# Minibinder design against a Mycobacteroides NUDIX hydrolase

The target is a NUDIX hydrolase from Mycobacteroides, possibly one domain of the full protein.

Target sequence: MSFSVGVAGIVINETDVLIIQRADSGTWESSGGVLEHGETFVEGVRREVLEETGVIVDVHELAVCYLNTSKHVVALAFRCTPQSGTPRPGAESLAVQWVPVAEAVARLNPVFAIRVSDALRPSGQPAVCHHDGVTLIDCRPQGR

Starting binder, 63 residues: MDKAFKQVVKTLKKAIKKALKEGNEELAEDFAIILLPVLNQYDPEKYANMTVEELIIEVAKEQ

Predicted structure:
Amino acid sequence: MSFSVGVAGIVINETDVLIIQRADSGTWESSGGVLEHGETFVEGVRREVLEETGVIVDVHELAVCYLNTSKHVVALAFRCTPQSGTPRPGAESLAVQWVPVAEAVARLNPVFAIRVSDALRPSGQPAVCHHDGVTLIDCRPQGR
Amino acid sequence: MDKAFKQVVKTLKKAIKKALKEGNEELAEDFAIILLPVLNQYDPEKYANMTVEELIIEVAKEQ
Repeated sequence: MSFSVGVAGIVINETDVLIIQRADSGTWESSGGVLEHGETFVEGVRREVLEETGVIVDVHELAVCYLNTSKHVVALAFRCTPQSGTPRPGAESLAVQWVPVAEAVARLNPVFAIRVSDALRPSGQPAVCHHDGVTLIDCRPQGR
Repeated sequence: MDKAFKQVVKTLKKAIKKALKEGNEELAEDFAIILLPVLNQYDPEKYANMTVEELIIEVAKEQ
């Protein structure tokens, strides 16, 4: 069974997180997309964040893994910090904003909102979250 | 080799070993399902035909 691999950048500056409004759906999400042929994880995350937000990031540790077994998709979300650039929408984004974490959790697509909280947790074992693209089914280990 | 790749692989292998030690085979399988395509991106000659069960066995033997 073969899974496709996507990456996401949860870009944090102190207690703010960078969120984008997707042009195709109007929903708010972290930056991310499918790895291109020949890309490393760092290259893919940096590329997606730059394209969608105008921000160049340092890519840090893996925070959460999202697993969609019905569509055979894995998404790896990395904690990132801004290096340079001023936020602006790209071709695939309607808006780009720095917001406090609590506001981000309330506004992000609820399937993926936990990505933000996981990036702020102390380091350790990453969470694995099962979903079907619409509904978050389960995350392990369970949060408190 | 990219530092982020090495970190992801190390983190996922550690998660598999911890899940096995705790007797949580389902969680170990979840992490292996995630790790296998990651490794395949890097070294398809070794991993393209490896099963999740074979990967868990290999990870469990390491150290």

The target's site centred on hydrophobic strand residues, including Val74, Leu76, Phe78 and Val128, beside the helical Phe41. Thr40, Gln125 and Arg140 offered polar groups.

All structures and binding changes here came from computational prediction, not experiment. Each design was compared with the template, the best design up to that point. Mutated positions always belong to the binder, and the residues they touch to the target.

## Design 1

Leucine 27, against target Arg140, went to tyrosine; proline 37, against Phe3, to alanine; and glutamine 41, without steady contact, to histidine. The predicted grip was far tighter, and this became the template. Binder Tyr27 hydrogen-bonded to Arg140, Ala37 added Val74, and His41 packed on Val5 and Leu35. Removing proline may also have steadied the second helix, though no single mutation could be credited.

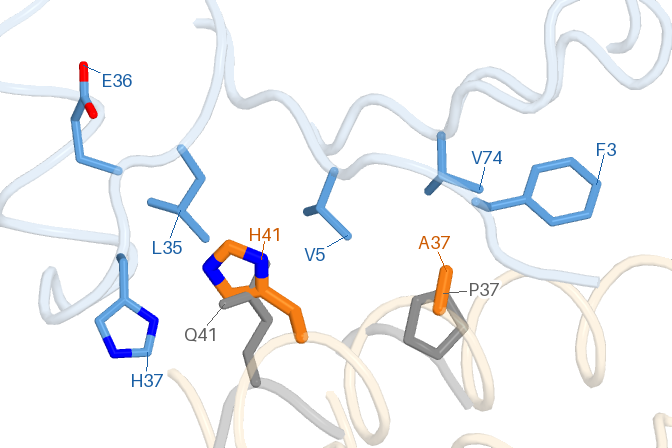
Glutamine 41 to histidine and proline 37 to alanine near target Phe3, Val5, Leu35 and Val74, with old side chains gray, new ones orange and target residues blue. Only one of the repeated predictions is pictured each time, with dashes for its possible hydrogen bonds; some don't hold up in repeat predictions, and the text doesn't count them.

## Design 2

The mutations were phenylalanine 5 to leucine, leucine 12 to arginine and asparagine 40 to glutamine. The first had rested on target Phe41, while the others grazed Cys65 and Ser2, respectively. Predicted binding went down sharply, and the complex could not be modelled reliably. Arginine may have put a charge in hydrophobic surroundings.

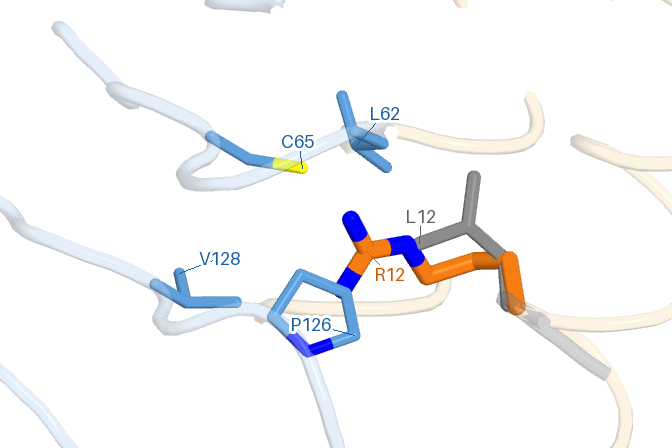
Leucine 12 to arginine, overlaid on the template's pose, near target Leu62 and Cys65.

## Design 3

Alanine 15, on target Gln125, went to valine; tyrosine 27, bonded to Arg140, to leucine; and tyrosine 42 to histidine. Binder Tyr42 had lain against Leu35, Glu39 and Phe41, hydrogen-bonding to the Glu39 backbone. Interaction was predicted to be strongly disfavoured. Position 27 lost its hydrogen bond and position 42 all steady contact, suggesting that the tyrosines' reach and hydroxyls mattered.

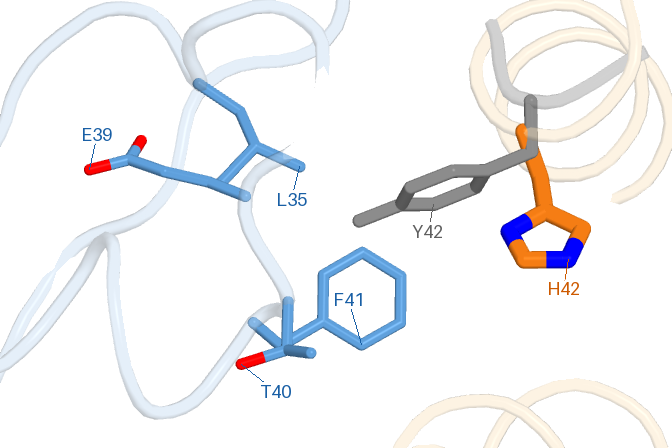
Tyrosine 42 to histidine near target Leu35, Glu39 and Phe41.

## Design 4

Alanine 4, on target Phe41, went to aspartate; alanine 15, on Gln125, to serine; and glutamate 26, without steady contact, to leucine. In the model the binder bound more avidly, and all three mutations entered the template. Binder Asp4 hydrogen-bonded to the backbone of target Phe41 and Val42, Ser15 bonded to Gln125, and Leu26 stayed clear. Aspartate suits exposed backbone amides near a helix start, which may explain the gain.

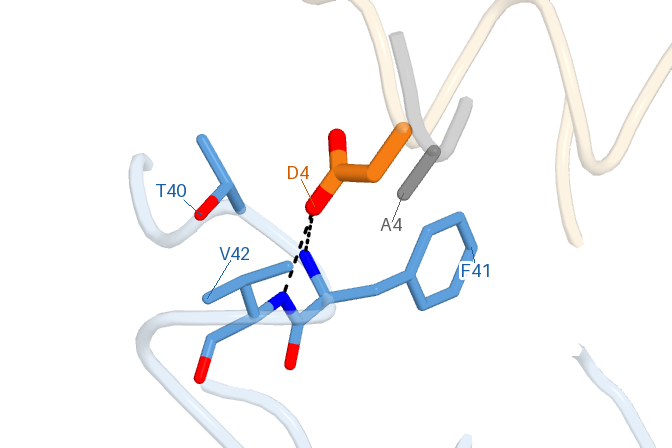
Alanine 4 to aspartate near target Thr40, Phe41 and Val42.

## Design 5

Aspartate 2, on target Thr40, went to glycine; lysine 18, on Gln125, to phenylalanine; and tyrosine 42, on Leu35, Glu39 and Phe41, to alanine. The variant was dropped, with weaker predicted binding. Binder Phe18 still met Gln125, but Gly2 and Ala42 made no lasting contact. Losing the tyrosine's broad ring was a plausible cost.

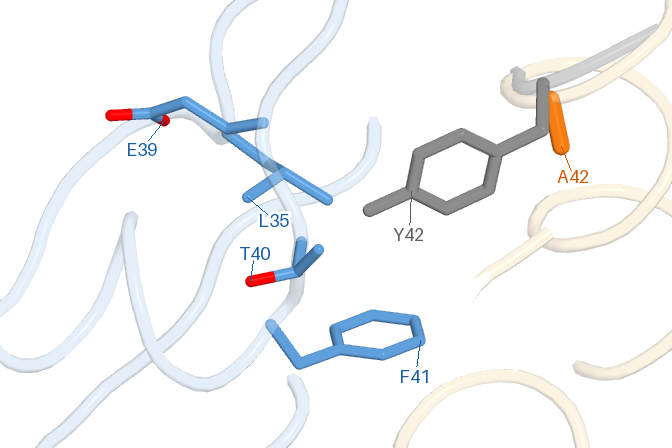
Tyrosine 42 to alanine near target Leu35, Glu39 and Phe41.

## Design 6

The mutations were phenylalanine 31 to leucine, valine 38 to glutamate and tyrosine 42 to phenylalanine. The first had covered target Pro126 and Val128, the second Phe41 and Leu76, and the third Leu35, Phe41 and the Glu39 backbone. The computed grip was far looser, with no dependable placement. Burying glutamate among hydrophobic residues was probably costly, and phenylalanine lacked tyrosine's hydroxyl.

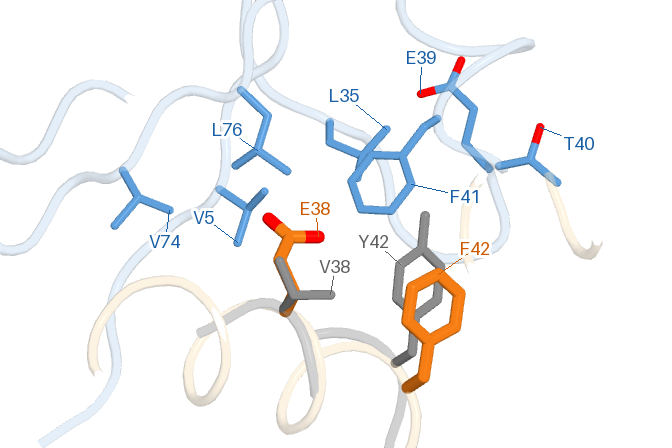
Valine 38 to glutamate and tyrosine 42 to phenylalanine, overlaid on the template's pose, near target Glu39, Phe41 and Leu76.

## Design 7

Tyrosine 27, on target Val128 and bonded to the Arg140 backbone, went to phenylalanine. Isoleucine 33, on Phe3 and Leu67, went to leucine, and isoleucine 34, on Cys65, Val74 and Val128, to threonine. Predicted binding fell steeply. Binder Phe27 reached Pro141 but lost the hydrogen bond, Leu33 left Leu67, and Thr34 left Val128. Threonine was probably too small and polar for this patch.

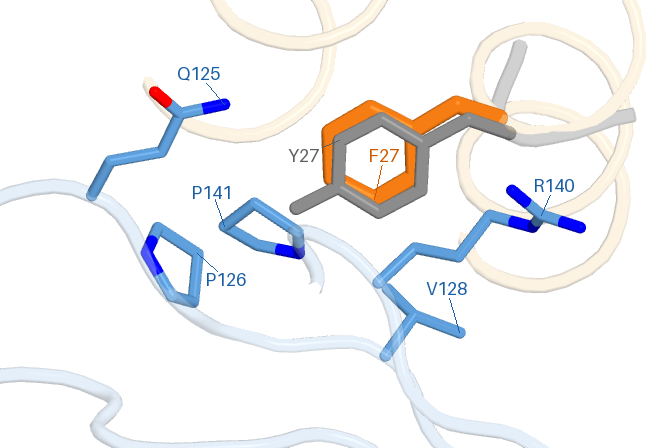
Tyrosine 27 to phenylalanine near target Val128, Arg140 and Pro141.

## Design 8

Aspartate 2, on target Thr40, went to alanine; lysine 18, on Gln125, to glutamate; and asparagine 24, brushing Arg140, to tryptophan. Interaction was predicted to be essentially unaffected, so the template stayed. Binder Ala2 kept Thr40, Trp24 leaned on Arg140, and Glu18 only skimmed Gln125. These peripheral positions seemed tolerant, unless gains and losses cancelled.

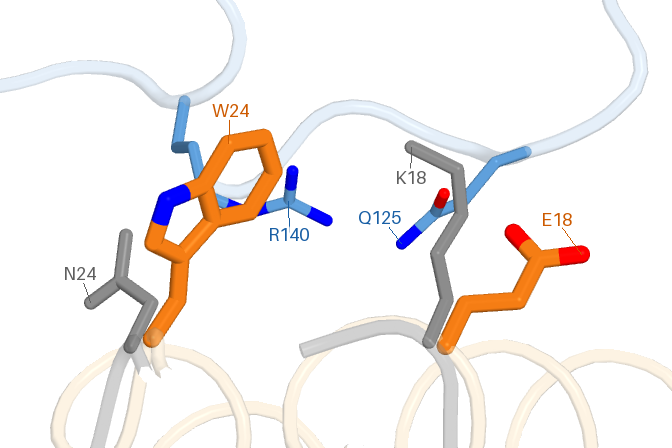
Lysine 18 to glutamate and asparagine 24 to tryptophan near target Gln125 and Arg140.

## Design 9

Serine 15, bonded to target Gln125, went to tryptophan; asparagine 24, grazing Arg140, to aspartate; and isoleucine 34, on Cys65, Val74 and Val128, to alanine. The binder was expected to bind much less avidly. Its Trp15 found Leu62 and Pro126, but Asp24 had no steady partner and Ala34 retained only Val74. Added bulk at the edge apparently could not offset a central gap.

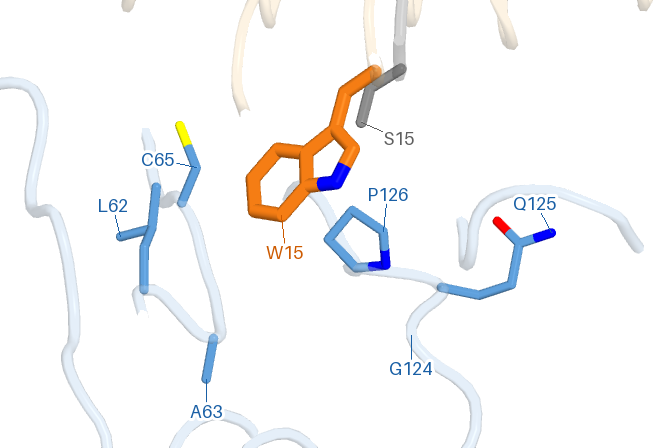
Serine 15 to tryptophan near target Leu62, Gln125 and Pro126.

## Design 10

The mutations were lysine 14 to arginine, tyrosine 27 to leucine and isoleucine 34 to alanine. Position 14 had made a backbone hydrogen bond with target Gln125, position 27 had met Val128 and Arg140, and position 34 Cys65, Val74 and Val128. The variant was dropped: predicted binding was far worse and its orientation uncertain. Shrinking two interface side chains likely removed too much packing.

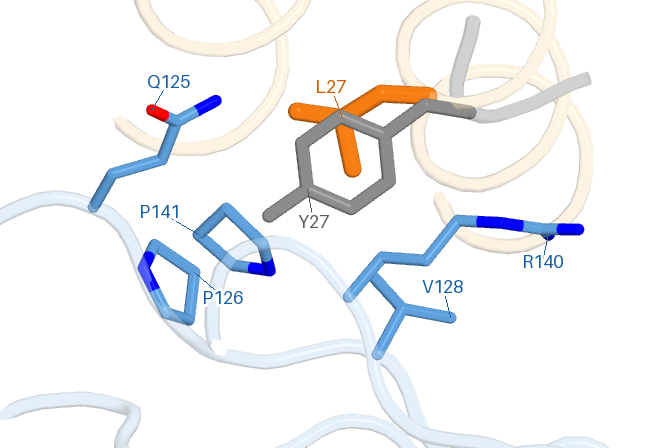
Tyrosine 27 to leucine near target Val128 and Arg140.

## Design 11

Aspartate 2, phenylalanine 31 and isoleucine 34 all went to leucine. They had touched, in turn, target Thr40; Pro126 and Val128; and Cys65, Val74 and Val128. The modelled grip was looser. Binder Leu2 and Leu34 kept their partners, whereas Leu31 lost Pro126, and Ser15 no longer bonded to Gln125. Leucine may have covered this surface less well than a flat ring.

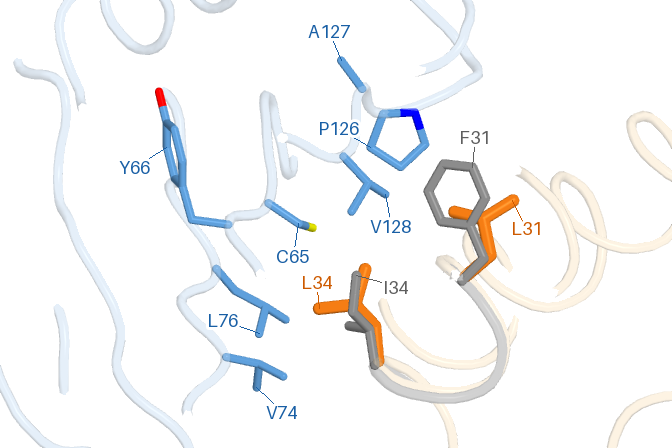
Isoleucine 34 and phenylalanine 31 to leucine near target Cys65, Val74, Pro126 and Val128.

## Design 12

Leucine 12, grazing target Leu62 and Cys65, went to lysine; phenylalanine 31, on Pro126 and Val128, to leucine; and alanine 37, on Val74, to proline. Computed binding dropped heavily, and no trustworthy complex emerged. Proline lacks the amide hydrogen a helix uses, and lysine put charge near hydrophobic residues; either could have contributed.

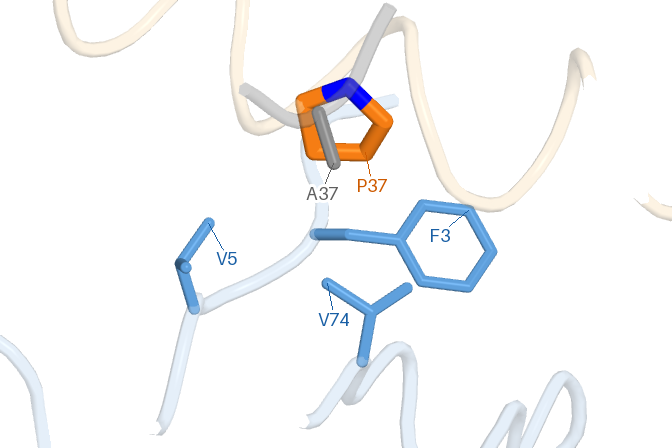
Alanine 37 to proline, overlaid on the template's pose, near target Phe3, Val5 and Val74.

## Design 13

Phenylalanine 5, brushing target Phe41, went to tyrosine; valine 8, on Phe41 and Phe78, to aspartate; and phenylalanine 31, on Pro126 and Val128, to tyrosine. Interaction was heavily disfavoured in the prediction. Binder Tyr31 gained a hydrogen bond to the Pro126 backbone, but Asp4 lost its backbone bonds and Tyr5 made no steady contact. Binder Asp8 still faced two aromatic rings, probably a poor setting for a charge.

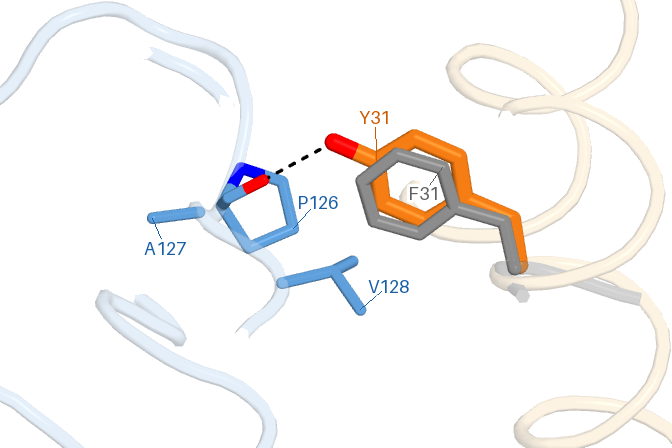
Phenylalanine 31 to tyrosine near target Pro126 and Val128.

## Design 14

Aspartate 2, on target Thr40, went to serine. Lysine 3 went to glutamate and valine 59 to threonine, neither having had steady target contact. The model had the binder binding more avidly, and this became the template. Binder Ser2 kept Thr40 and the other two stayed clear, so contacts did not explain the gain. Serine and glutamate may have stabilised the start of the first helix.

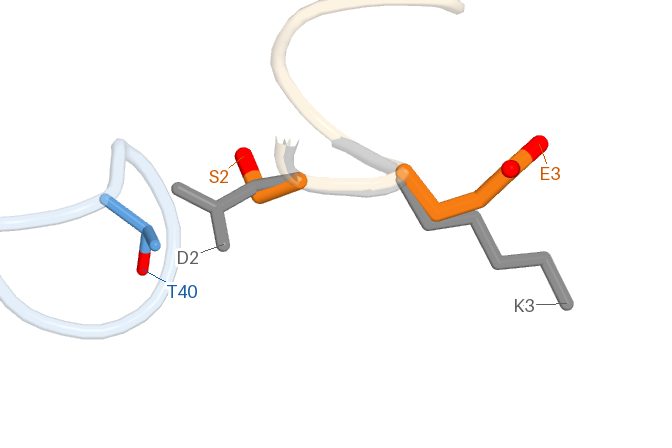
Aspartate 2 to serine and lysine 3 to glutamate near target Thr40.

## Design 15

Valine 8, on target Phe41 and Phe78, went to alanine, and histidine 41, on Val5 and Leu35, to glycine. Aspartate 30, on Leu67 and Val128 and salt-bridged to Arg140, went to glutamine. The variant was dropped, with far weaker predicted binding and no settled arrangement. It gave up bulk and a charge pair together, and glycine may have loosened the helix.

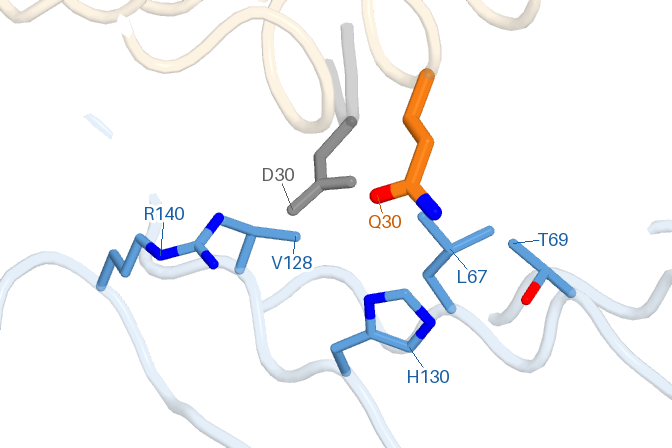
Aspartate 30 to glutamine, overlaid on the template's pose, near target Leu67, His130 and Arg140.

## Design 16

Valine 8, on target Phe41 and Phe78, and alanine 37, on Phe3 and Val74, both went to leucine. Lysine 18, skimming Gln125, went to glutamate. The predicted grip was much looser, and the binder could not be placed with confidence. Glutamate 18 had been tolerated in design 8, so crowding by one or both leucines seemed the likelier cause.

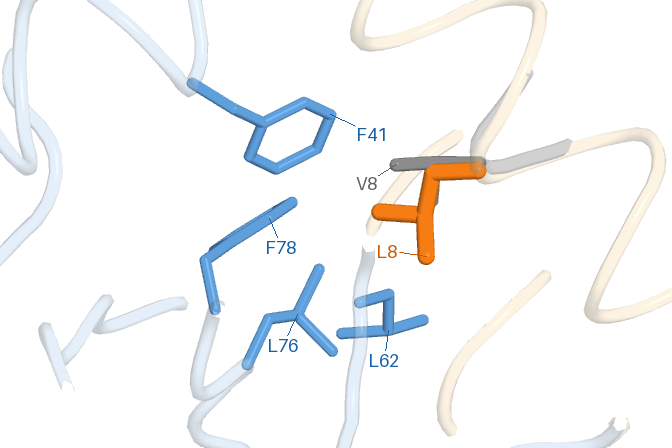
Valine 8 to leucine, overlaid on the template's pose, near target Phe41 and Phe78.

## Design 17

Lysine 18, skimming target Gln125, went to arginine; isoleucine 34, on Cys65 and Val74, to methionine; and histidine 41, on Val5 and Leu35, to phenylalanine. Predicted binding went down substantially. Binder Arg18 stayed marginal, Phe41 kept histidine's partners, and Met34 added Leu67 and Val128 while Ile33 lost Leu67. The contacts offered little explanation, though flexible methionine may have fitted less snugly.

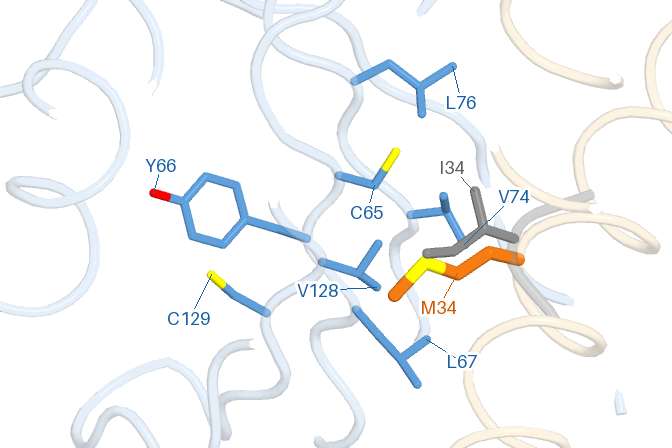
Isoleucine 34 to methionine near target Cys65, Leu67, Val74 and Val128.

## Design 18

Serine 2, on target Thr40, went to glutamine; leucine 12, grazing Leu62 and Cys65, to proline; and tyrosine 27, on Arg140, to phenylalanine. Interaction was computed to be strongly disfavoured, and the binding mode was unresolved. Proline may have disrupted the first helix while removing leucine's hydrophobic bulk.

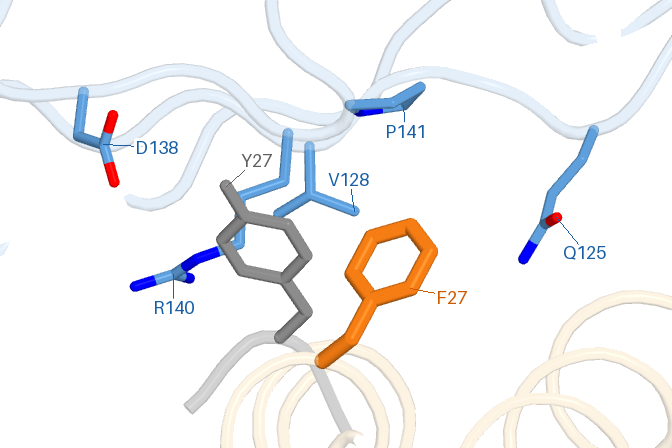
Tyrosine 27 to phenylalanine near target Val128, Asp138 and Arg140.

## Design 19

The mutations were aspartate 4 to glutamate, aspartate 30 to leucine and alanine 37 to tryptophan. Position 4 had hydrogen-bonded to target Thr40 and the backbone of Phe41 and Val42, position 30 had paired with Arg140, and position 37 had touched Phe3 and Val74. The binder was predicted to bind far less avidly, without a credible pose. Leucine could form no salt bridge, glutamate may have overreached, and tryptophan was probably too large.

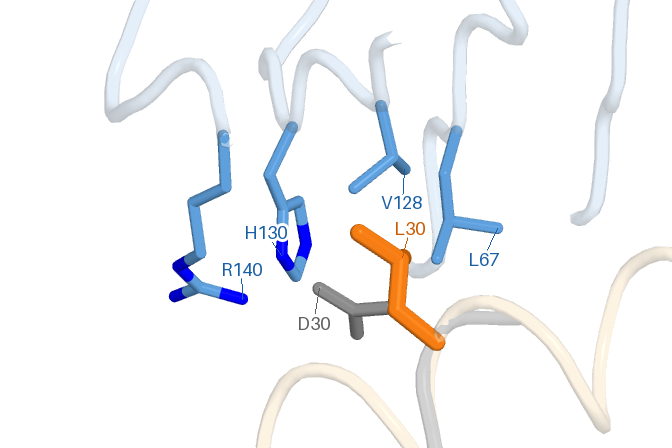
Aspartate 30 to leucine, overlaid on the template's pose, near target Leu67, Val128 and Arg140.

## The best design and what the target wanted

Design 14 was best overall, carrying the mutations of designs 1, 4 and 14. Its interface was confidently modelled, and its predicted binding far exceeded that of the starting binder.

Final sequence: MSEDFKQVVKTLKKSIKKALKEGNELYAEDFAIILLAVLNHYDPEKYANMTVEELIIETAKEQ

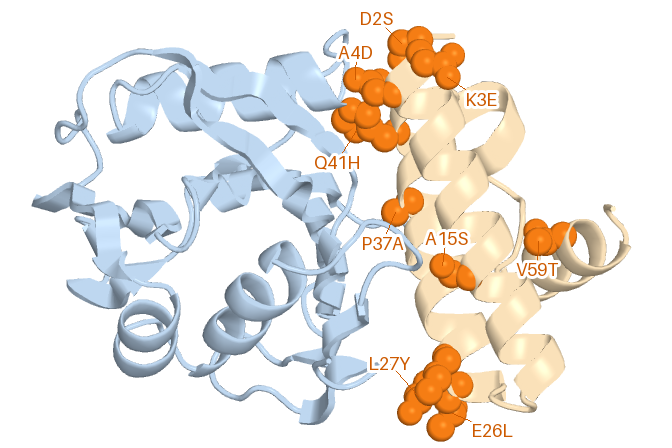
The final complex, target pale blue and binder pale orange, with side chains that differ from the start as orange spheres.

Mutations came in threes, so individual preferences remain inferences. The predictions favoured a closely fitted hydrophobic centre: binder Val8 and Val38 against target Phe41, Phe31 over Pro126 and Val128, Ile33 on Phe3 and Leu67, Ile34 on Cys65 and Val74, and a small Ala37 by Phe3 and Val74.

Around that centre, they favoured polar groups with matching partners. Binder Asp4 bonded to target Thr40 and the adjoining backbone, Asp30 and Tyr27 met Arg140, His41 covered Val5 and Leu35, and Tyr42 bonded to the Glu39 backbone. Binder positions 2, 18 and 24 appeared more forgiving.

The predictions argued against charges at binder positions 8, 12 and 38, prolines within the helices, bulk at position 37, and replacing Tyr27, Phe31, Ile34 or Tyr42, even with similar side chains.